Substitutions in an antibody Fv against an AraC family regulator

The target is an AraC family transcriptional regulator from Paracoccus siganidrum, possibly a single domain of it: MSAQFKQCFGVSIFGYLRRRRLEAARELLRREDDSVARIGYRVGFDSPAAFSTAYKRQFGHSPSQETRLAPLRR

The starting binder is an antibody Fv: VH: EVQLVQSGAEVKKPGESLRISCKGSGYTDDTGNVEWVRQMPGKGLEWMGDINLLTSETNYSPSFQGHVTISADKSISTAYLQWSSLKASDTAMYYCARQDDGIDLVLAYWGQGTLVTVSS VL: DIVMTQTPLSLPVTPGEPASISCKSSQSLFNKKVNIEQLTWYLQKPGQSPQLLIYWGSNRFSGVPDRFSGSGSGTDFTLKISRVEAEDVGVYYCQNDLYLPLTFGQGTKLEIK

Folding the sequences together gives this model.
Amino acid sequence: MSAQFKQCFGVSIFGYLRRRRLEAARELLRREDDSVARIGYRVGFDSPAAFSTAYKRQFGHSPSQETRLAPLRR
Amino acid sequence: EVQLVQSGAEVKKPGESLRISCKGSGYTDDTGNVEWVRQMPGKGLEWMGDINLLTSETNYSPSFQGHVTISADKSISTAYLQWSSLKASDTAMYYCARQDDGIDLVLAYWGQGTLVTVSS
Amino acid sequence: DIVMTQTPLSLPVTPGEPASISCKSSQSLFNKKVNIEQLTWYLQKPGQSPQLLIYWGSNRFSGVPDRFSGSGSGTDFTLKISRVEAEDVGVYYCQNDLYLPLTFGQGTKLEIK
């Protein structure tokens, strides 16, 4: 399973699944008002620290970076 | 020890091109955004924009969009700020800055600055 | 753009006396997604780069003396120096870290009189 998966996808099966969870997390961070910590738990991370580390490795910045806002109108 | 080292001072004429650099070292994981900040002579600080060293994704302040180009070479942990045609009003000190890994969104580390002088 | 308003803009202080700098933002800097006040304080000493003093409204960065303290929330923030020393001279800036584009206050020049 793992070796054949790597041959097809260039990563381990666990690495592929983690990449998919992090992609889902980024979409949630951009679309929803939910907290960063809760989104990390919702996509399957055991702690905010584990989520932040994995997110940084994949996207080059912490999940908190996604929380920056355009100014409110008025 | 985290360090940001910028390229040296520049004296240029209007219409000339210029690229200045910011090289980072001392990070355990060399990822994150590099931010550029302008300080005009005798004035305050202005955020110009940033670049993600891993993805090359950029954000520009509307005041600088289309006026400068921010780029990076992740293989040497270096970000660049570039003008295709300098103006006298580009005379300023330019800083690069980066976040600390444990302190999200905060510009913790600053380069020494690059003075750019543009005069006829 | 978020406007950051500092008062005073000039602050002459007798050595050993306290100093206080106000920073007001045009919108709340409370980031509810992480429960953090996204307000930063810097000091730029004469001829130097800005250096981080206070992050997330009230946290001292590593190596910053404990005579510096930050407080406030929402739109109103204060930097206090309990006893000013000669090495504290320079320009103090507050910064919005939440809204793009990032914006700084005008600066407060602290001088020894």
């Amino acid at each position: 399973m793992s070796a054949q998966f790597k041959q097809c996808f260039g990563v381990s099966i666990f690495g592929y699944l983690r990449r998919r969870r992090l992609e889902a997390a980024r979409e949630l961070l951009r679309r929803e008002d939910d907290s960063v910590a809760r989104i990390g738990y919702r996509v399957g991370f055991d702690s905010p620290a584990a989520f932040s580390t994995a997110y940084k490795r994949q996207f080059g910045h912490s999940p908190s970076q996604e929380t920056r806002l355009a100014p409110l109108r008025r | 020890e985290v360090q940001l080292v910028q390229s040296g001072a520049e004296v240029k004429k209007p219409g000339e091109s210029l690229r200045i650099s910011c090289k980072g070292s001392g990070y355990t994981d060399d990822t994150g955004n590099v931010e550029w900040v302008r300080q005009m002579p005798g004035k305050g600080l202005e955020w110009m924009g940033d670049i993600n060293l891993l993805t090359s994704e950029t954000n520009y302040s509307p005041s600088f969009q289309g006026h400068v180009t921010i780029s990076a070479d992740k293989s040497i942990s270096t970000a660049y700020l570039q003008w295709s045609s300098l103006k006298a009003s580009d005379t300023a000190m330019y800083y690069c800055a980066r976040q600390d890994d444990g302190i999200d969104l905060v510009l913790a580390y600053w380069g020494q600055g690059t003075l750019v002088t543009v005069s006829s | 753009d978020i406007v950051m308003t500092q008062t005073p803009l000039s602050l002459p202080v007798t050595p050993g006396e306290p100093a206080s700098i106000s920073c007001k933002s045009s919108q709340s800097l409370f980031n509810k997604k992480v429960n953090i006040e996204q307000l930063t304080w810097y000091l730029q000493k004469p001829g130097q780069s800005p250096q981080l003093l206070i992050y997330w409204g009230s946290n001292r960065f590593s190596g910053v003396p404990d005579r510096f303290s930050g407080s406030g929330s929402g739109t109103d923030f204060t930097l206090k120096i309990s006893r000013v020393e000669a090495e504290d001279v320079g320009v103090y800036y507050c910064q919005n870290d939440l809204y793009l584009p990032l914006t700084f206050g005008q600066g407060t020049k602290l001088e020894i009189k």

The site spans target residues L29 to V36 and K56 to L72, a mix of helix and loop. Binder residues always carry VH or VL, numbered sequentially along each chain, and unprefixed residues are the target's. Every structure here is computed, as is every verdict on whether binding rises or falls; nothing is measured. Each mutant is compared with the incumbent, the best design so far.

Swapped into the starting design, VH L54T, VL K33V and VL Y99V are predicted to impair binding severely. Originally, VH L54 in CDR-H2 rests on F59 and G60, VL K33 in CDR-L1 hydrogen-bonds to the backbones of E32 and V36, and VL Y99 in CDR-L3 covers L69 and L72. All three side chains shrink and no reliable pose emerges, so the blame cannot be divided.

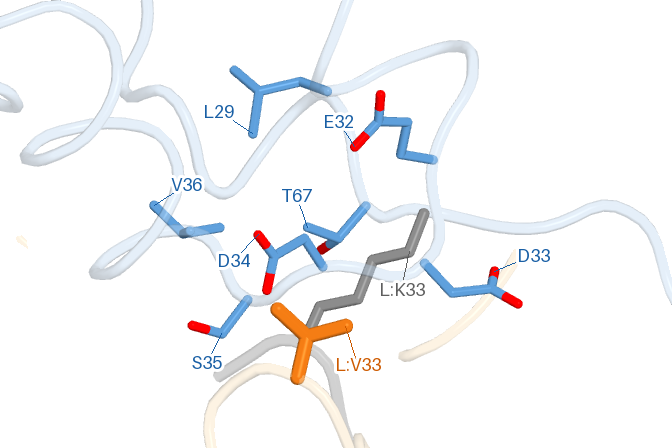
VL K33V, overlaid on the earlier pose near E32, D33, V36 and T67, with the old side chain gray, the new one orange and target residues blue. The close-ups each come from a single predicted structure, whose polar contacts are dashed; only those that persist from model to model count as bonds in the text.

Next, VH E35T, VH L54N and VL Y99S versus the incumbent: the mutant is predicted to bind far more weakly. Threonine cannot reproduce the salt bridge from VH E35 in CDR-H1 to R68, and the other substitutions put small polar groups where F59 and L69 had hydrophobic partners. Any of these could matter, but the model settles on no clear complex.

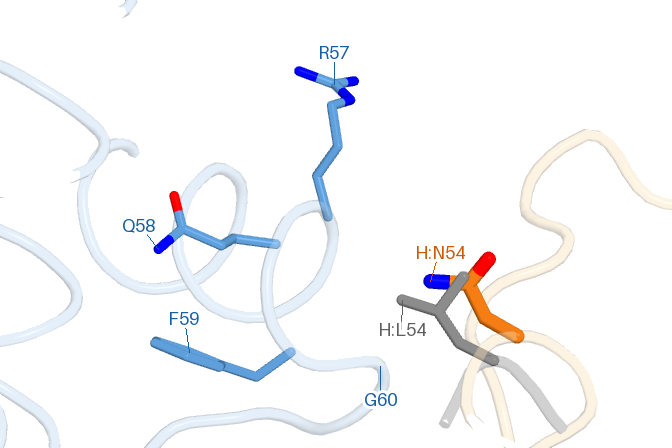
VH L54N beside R57, Q58, F59 and G60.

What VH G32R, VH N52S and VL L102F produce together is much weaker predicted binding. In the incumbent, VH G32 in CDR-H1 makes a backbone hydrogen bond with G60, VH N52 in CDR-H2 bonds to H61 and the F59 backbone, and VL L102 in CDR-L3 lies against R68. The mutant's placement is uncertain, and this comparison cannot separate the three.

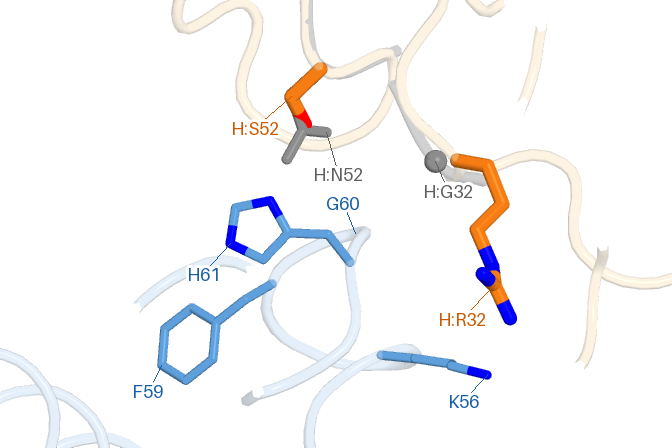
VH N52S and VH G32R, overlaid on the earlier pose near K56, F59, G60 and H61.

The VH N33K mutant looks like a step backward in the prediction. This CDR-H1 asparagine only grazes G60, H61 and Q65, whereas lysine presses against H61 and Q65 and hydrogen-bonds to the latter. Meanwhile, VH D50 loses its salt bridge to R68. Perhaps the added positive charge disturbs the acidic surroundings of that arginine.

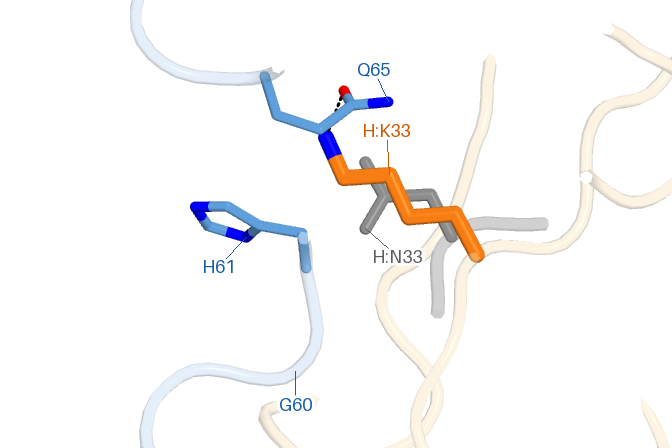
VH N33K with G60, H61 and Q65.

In terms of predicted binding, VH N33S, VL L98V and VL Y99G make the binder inferior to the incumbent. Serine stays as marginal as the asparagine was. In CDR-L3, VL L98 gives up its packing and backbone bond with L69, and glycine abandons L69 and L72; both new residues merely brush R68. VL V34 gains contact with S64, but VH L105 loses its backbone bond to R68. A loosened hold on the L69 loop is a plausible cause, though not an isolated one.

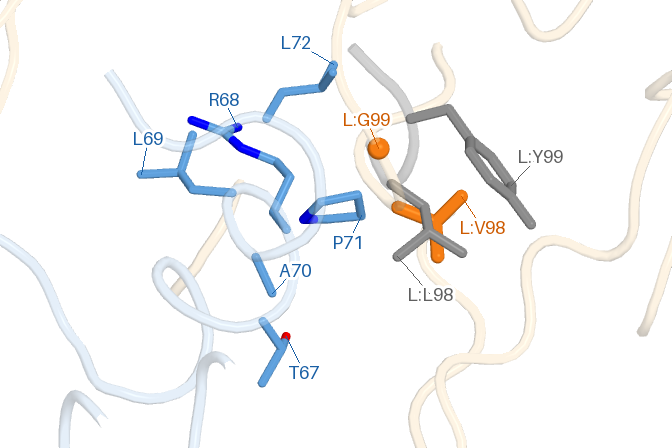
VL L98V and VL Y99G along the target segment from T67 to L72.

Modelling VL N31Y suggests far poorer binding. The CDR-L1 asparagine hydrogen-bonds to T67, and with tyrosine there is no dependable pose. The ring is probably too large for a position that suits a short polar group.

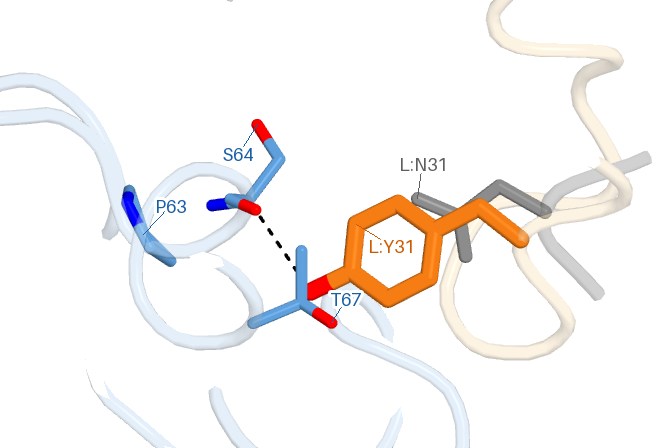
VL N31Y near P63, S64 and T67.

Placed in the incumbent, VH L105N is predicted to impair binding greatly. This CDR-H3 leucine nestles against S64, Q65 and R68 while its backbone bonds to R68. Asparagine is similar in size but polar, and the mutant cannot be placed reliably. The likely lesson is that even polar target residues offer carbon surfaces for a hydrophobic partner.

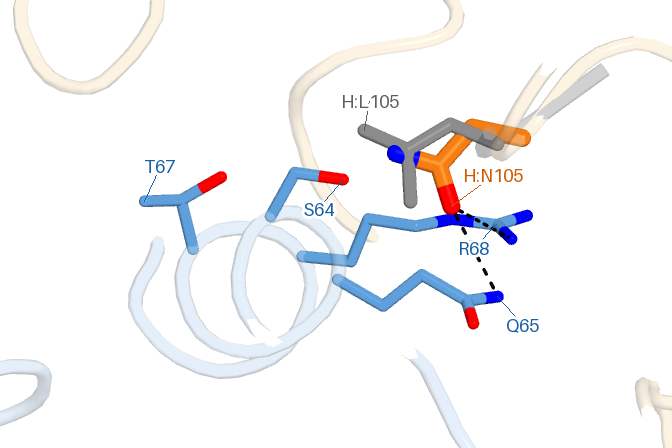
VH L105N among S64, Q65, T67 and R68.

Now VL Y99A versus the incumbent: the mutant is expected to bind more weakly. Alanine still touches L69 but no longer reaches L72, and both VH E35 and VH D50 lose their salt bridges to R68. The tyrosine may steady the target loop and thereby help position R68.

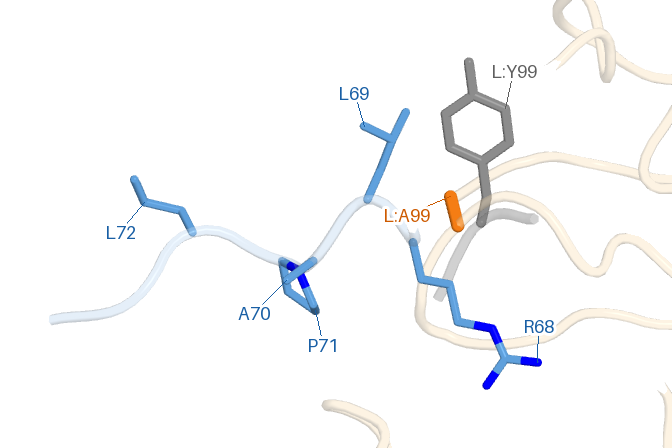
VL Y99A beside the target loop from R68 to L72.

What VL L102I produces is weaker predicted binding. Isoleucine lies against R68 just as leucine does, so the contacts leave the loss unexplained. Branching closer to the backbone may simply fit less well.

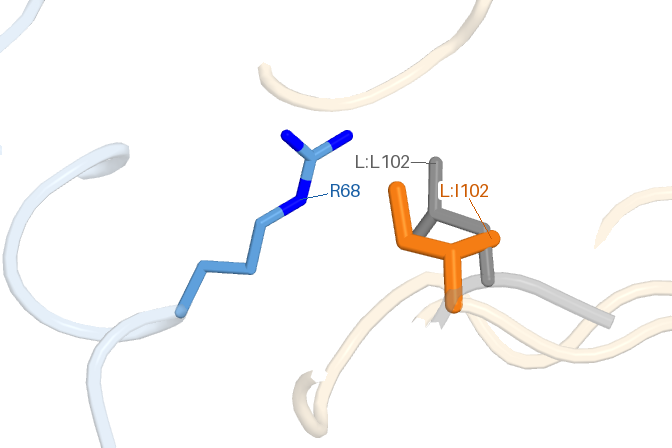
VL L102I next to R68.

The VL L102F mutant looks like a large step backward in the model. Leucine's contact with R68 gives way to an unresolved pose. Since isoleucine also falls short, shape appears to matter here as well as hydrophobicity. This substitution alone could account for the earlier triple mutant that contained it.

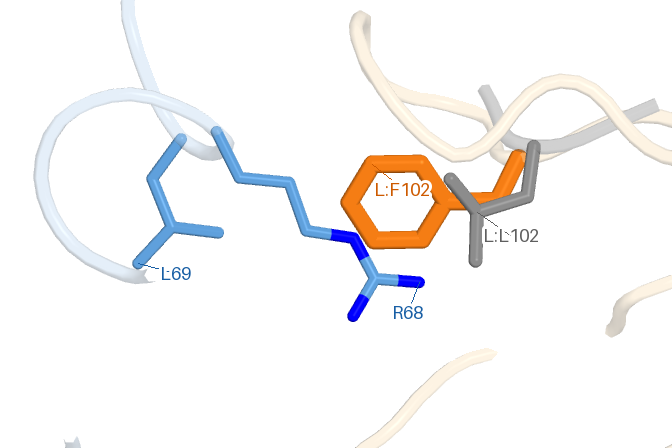
VL L102F with R68 and L69.

In terms of predicted binding, VH T31I makes the binder superior to the incumbent. The CDR-H1 threonine sits against G60, whereas isoleucine leans on K56. The long carbon stem of a lysine plausibly offers better packing than a glycine can. This mutant becomes the incumbent.

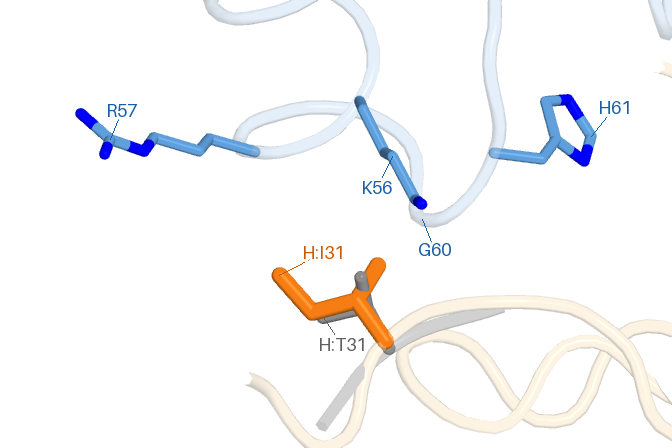
VH T31I near K56, R57, G60 and H61.

Modelling VH G32R on this background suggests better binding. Arginine retains the backbone bond with G60 and adds packing there, while nearby VH D30 now lies against K56 and R57 and forms a salt bridge with R57. These gains apparently outweigh the loss of VH N52 and VH L54 packing on G60, and of the VH D50 salt bridge to R68, which is evidently dispensable here. VH G32R is carried forward. It also belonged to an unsuccessful triple mutant, a reminder that a group's result does not judge each member.

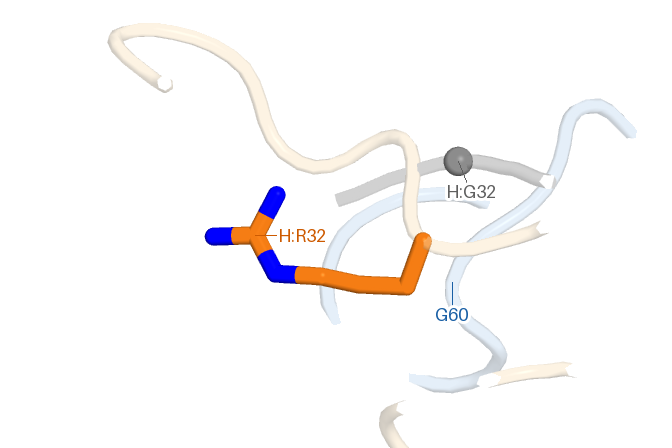
VH G32R beside G60.

Swapped into the incumbent, VL L98E is predicted to impair binding sharply. The backbone bond with L69 survives, but the packing against L69 disappears, as does the distant salt bridge from VH D30 to R57. A carboxylate is presumably a poor partner for the target's leucine, however basic the neighboring R68 may be.

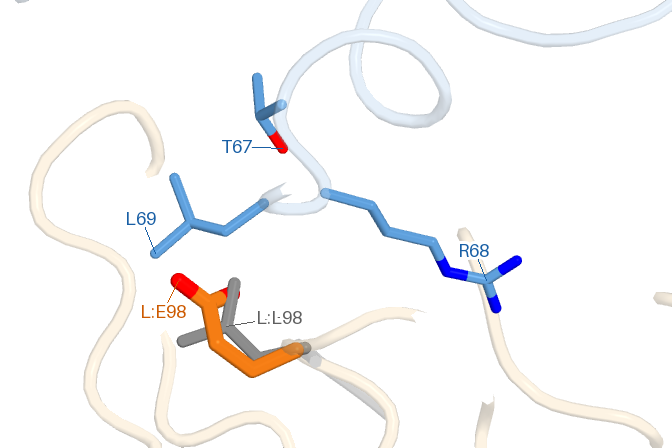
VL L98E with T67, R68 and L69.

Next, VH L105R versus the incumbent: the mutant is predicted to bind much more weakly. Leucine's fit against S64, Q65 and R68 is replaced by no trustworthy arrangement at all. Like asparagine, arginine puts a polar group into a packing position, and it may also repel R68.

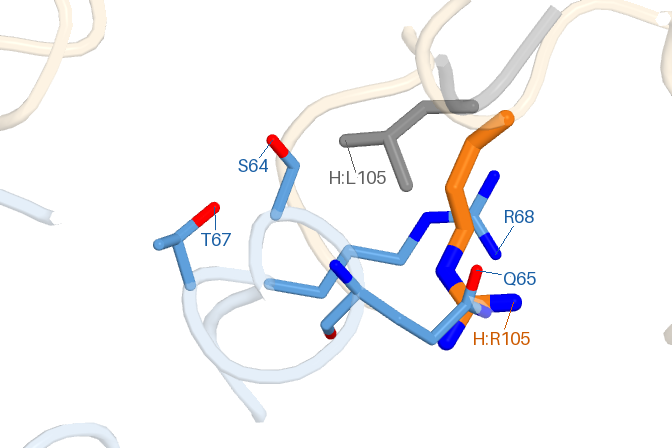
VH L105R, overlaid on the earlier pose among S64, Q65, T67 and R68.

What VH N59I, VL I36K and VL Q38E produce together is tighter predicted binding. The first lies in CDR-H2 and the others in CDR-L1, and none has a persistent target contact before or after. Direct contacts therefore cannot explain the gain, which may come from loop shape or overall charge distribution. All three are carried forward, with no individual credit assigned.

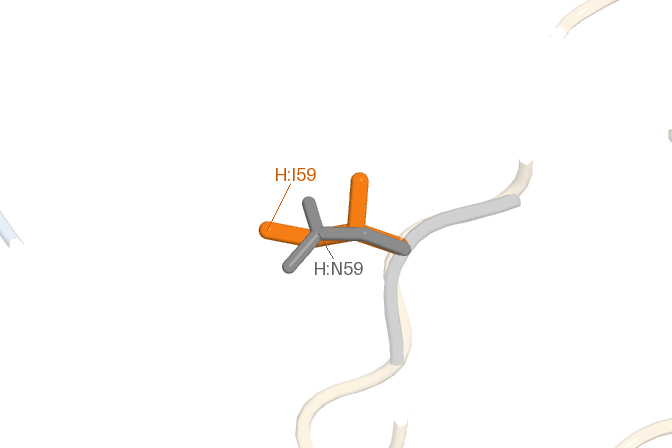
VH N59I, with no target residue close enough to be drawn.

The VH L105F mutant looks like a step backward in the prediction. Phenylalanine keeps the packing against S64, Q65 and R68 but loses the backbone bond to R68, and a new salt bridge from VL D97 to R68 does not appear to compensate. Together with the asparagine and arginine results, this suggests that the position needs a hydrophobic side chain and that a ring fits less well than leucine.

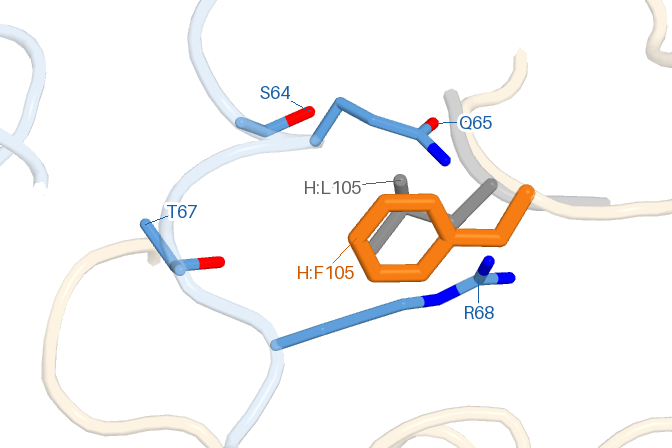
VH L105F among S64, Q65, T67 and R68.

The best design carries VH T31I, G32R and N59I with VL I36K and Q38E. It is predicted to bind far better than the start, with a confidently modelled interface. Its sequence is: VH: EVQLVQSGAEVKKPGESLRISCKGSGYTDDIRNVEWVRQMPGKGLEWMGDINLLTSETIYSPSFQGHVTISADKSISTAYLQWSSLKASDTAMYYCARQDDGIDLVLAYWGQGTLVTVSS VL: DIVMTQTPLSLPVTPGEPASISCKSSQSLFNKKVNKEELTWYLQKPGQSPQLLIYWGSNRFSGVPDRFSGSGSGTDFTLKISRVEAEDVGVYYCQNDLYLPLTFGQGTKLEIK

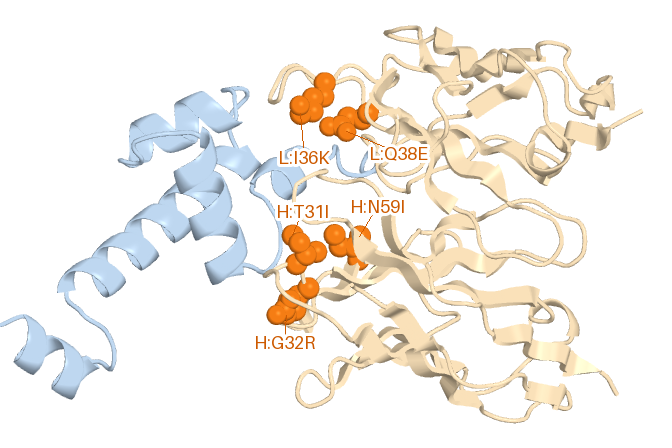
The whole final complex, with the target pale blue, the binder pale orange and the side chains that differ from the start as orange spheres.

The predictions favor a binder that encloses R68 and holds the adjoining L69 loop. Around R68, that means leucines at VH 105 and VL 102, an acidic partner at VH E35, and backbone bonds from VH L105 and VL D97. Along L69, it means backbone pairing through VL L98 and VL L100, with substantial hydrophobic side chains such as VL L98 and VL Y99. T67 suits the small polar VL N31.

On the other flank, the predictions favor hydrophobic VH I31 against K56 and VH R32 against G60. The best model also pairs VH D30 with R57, VH E57 with R30 and VH D101 with K56, although these acids are never themselves substituted. VH N52, VH L54 and VL K33 keep contacts too, but are altered only in groups, so their individual worth is unknown.

The predictions disfavor polar or charged replacements for VH L105, an acid at VL 98, lysine at VH 33, trimming VL Y99, and aromatic rings at VL 31, VL 102 or VH 105. In these models, the gains come from the edges of the site and beyond, with the close fit around R68 left largely intact.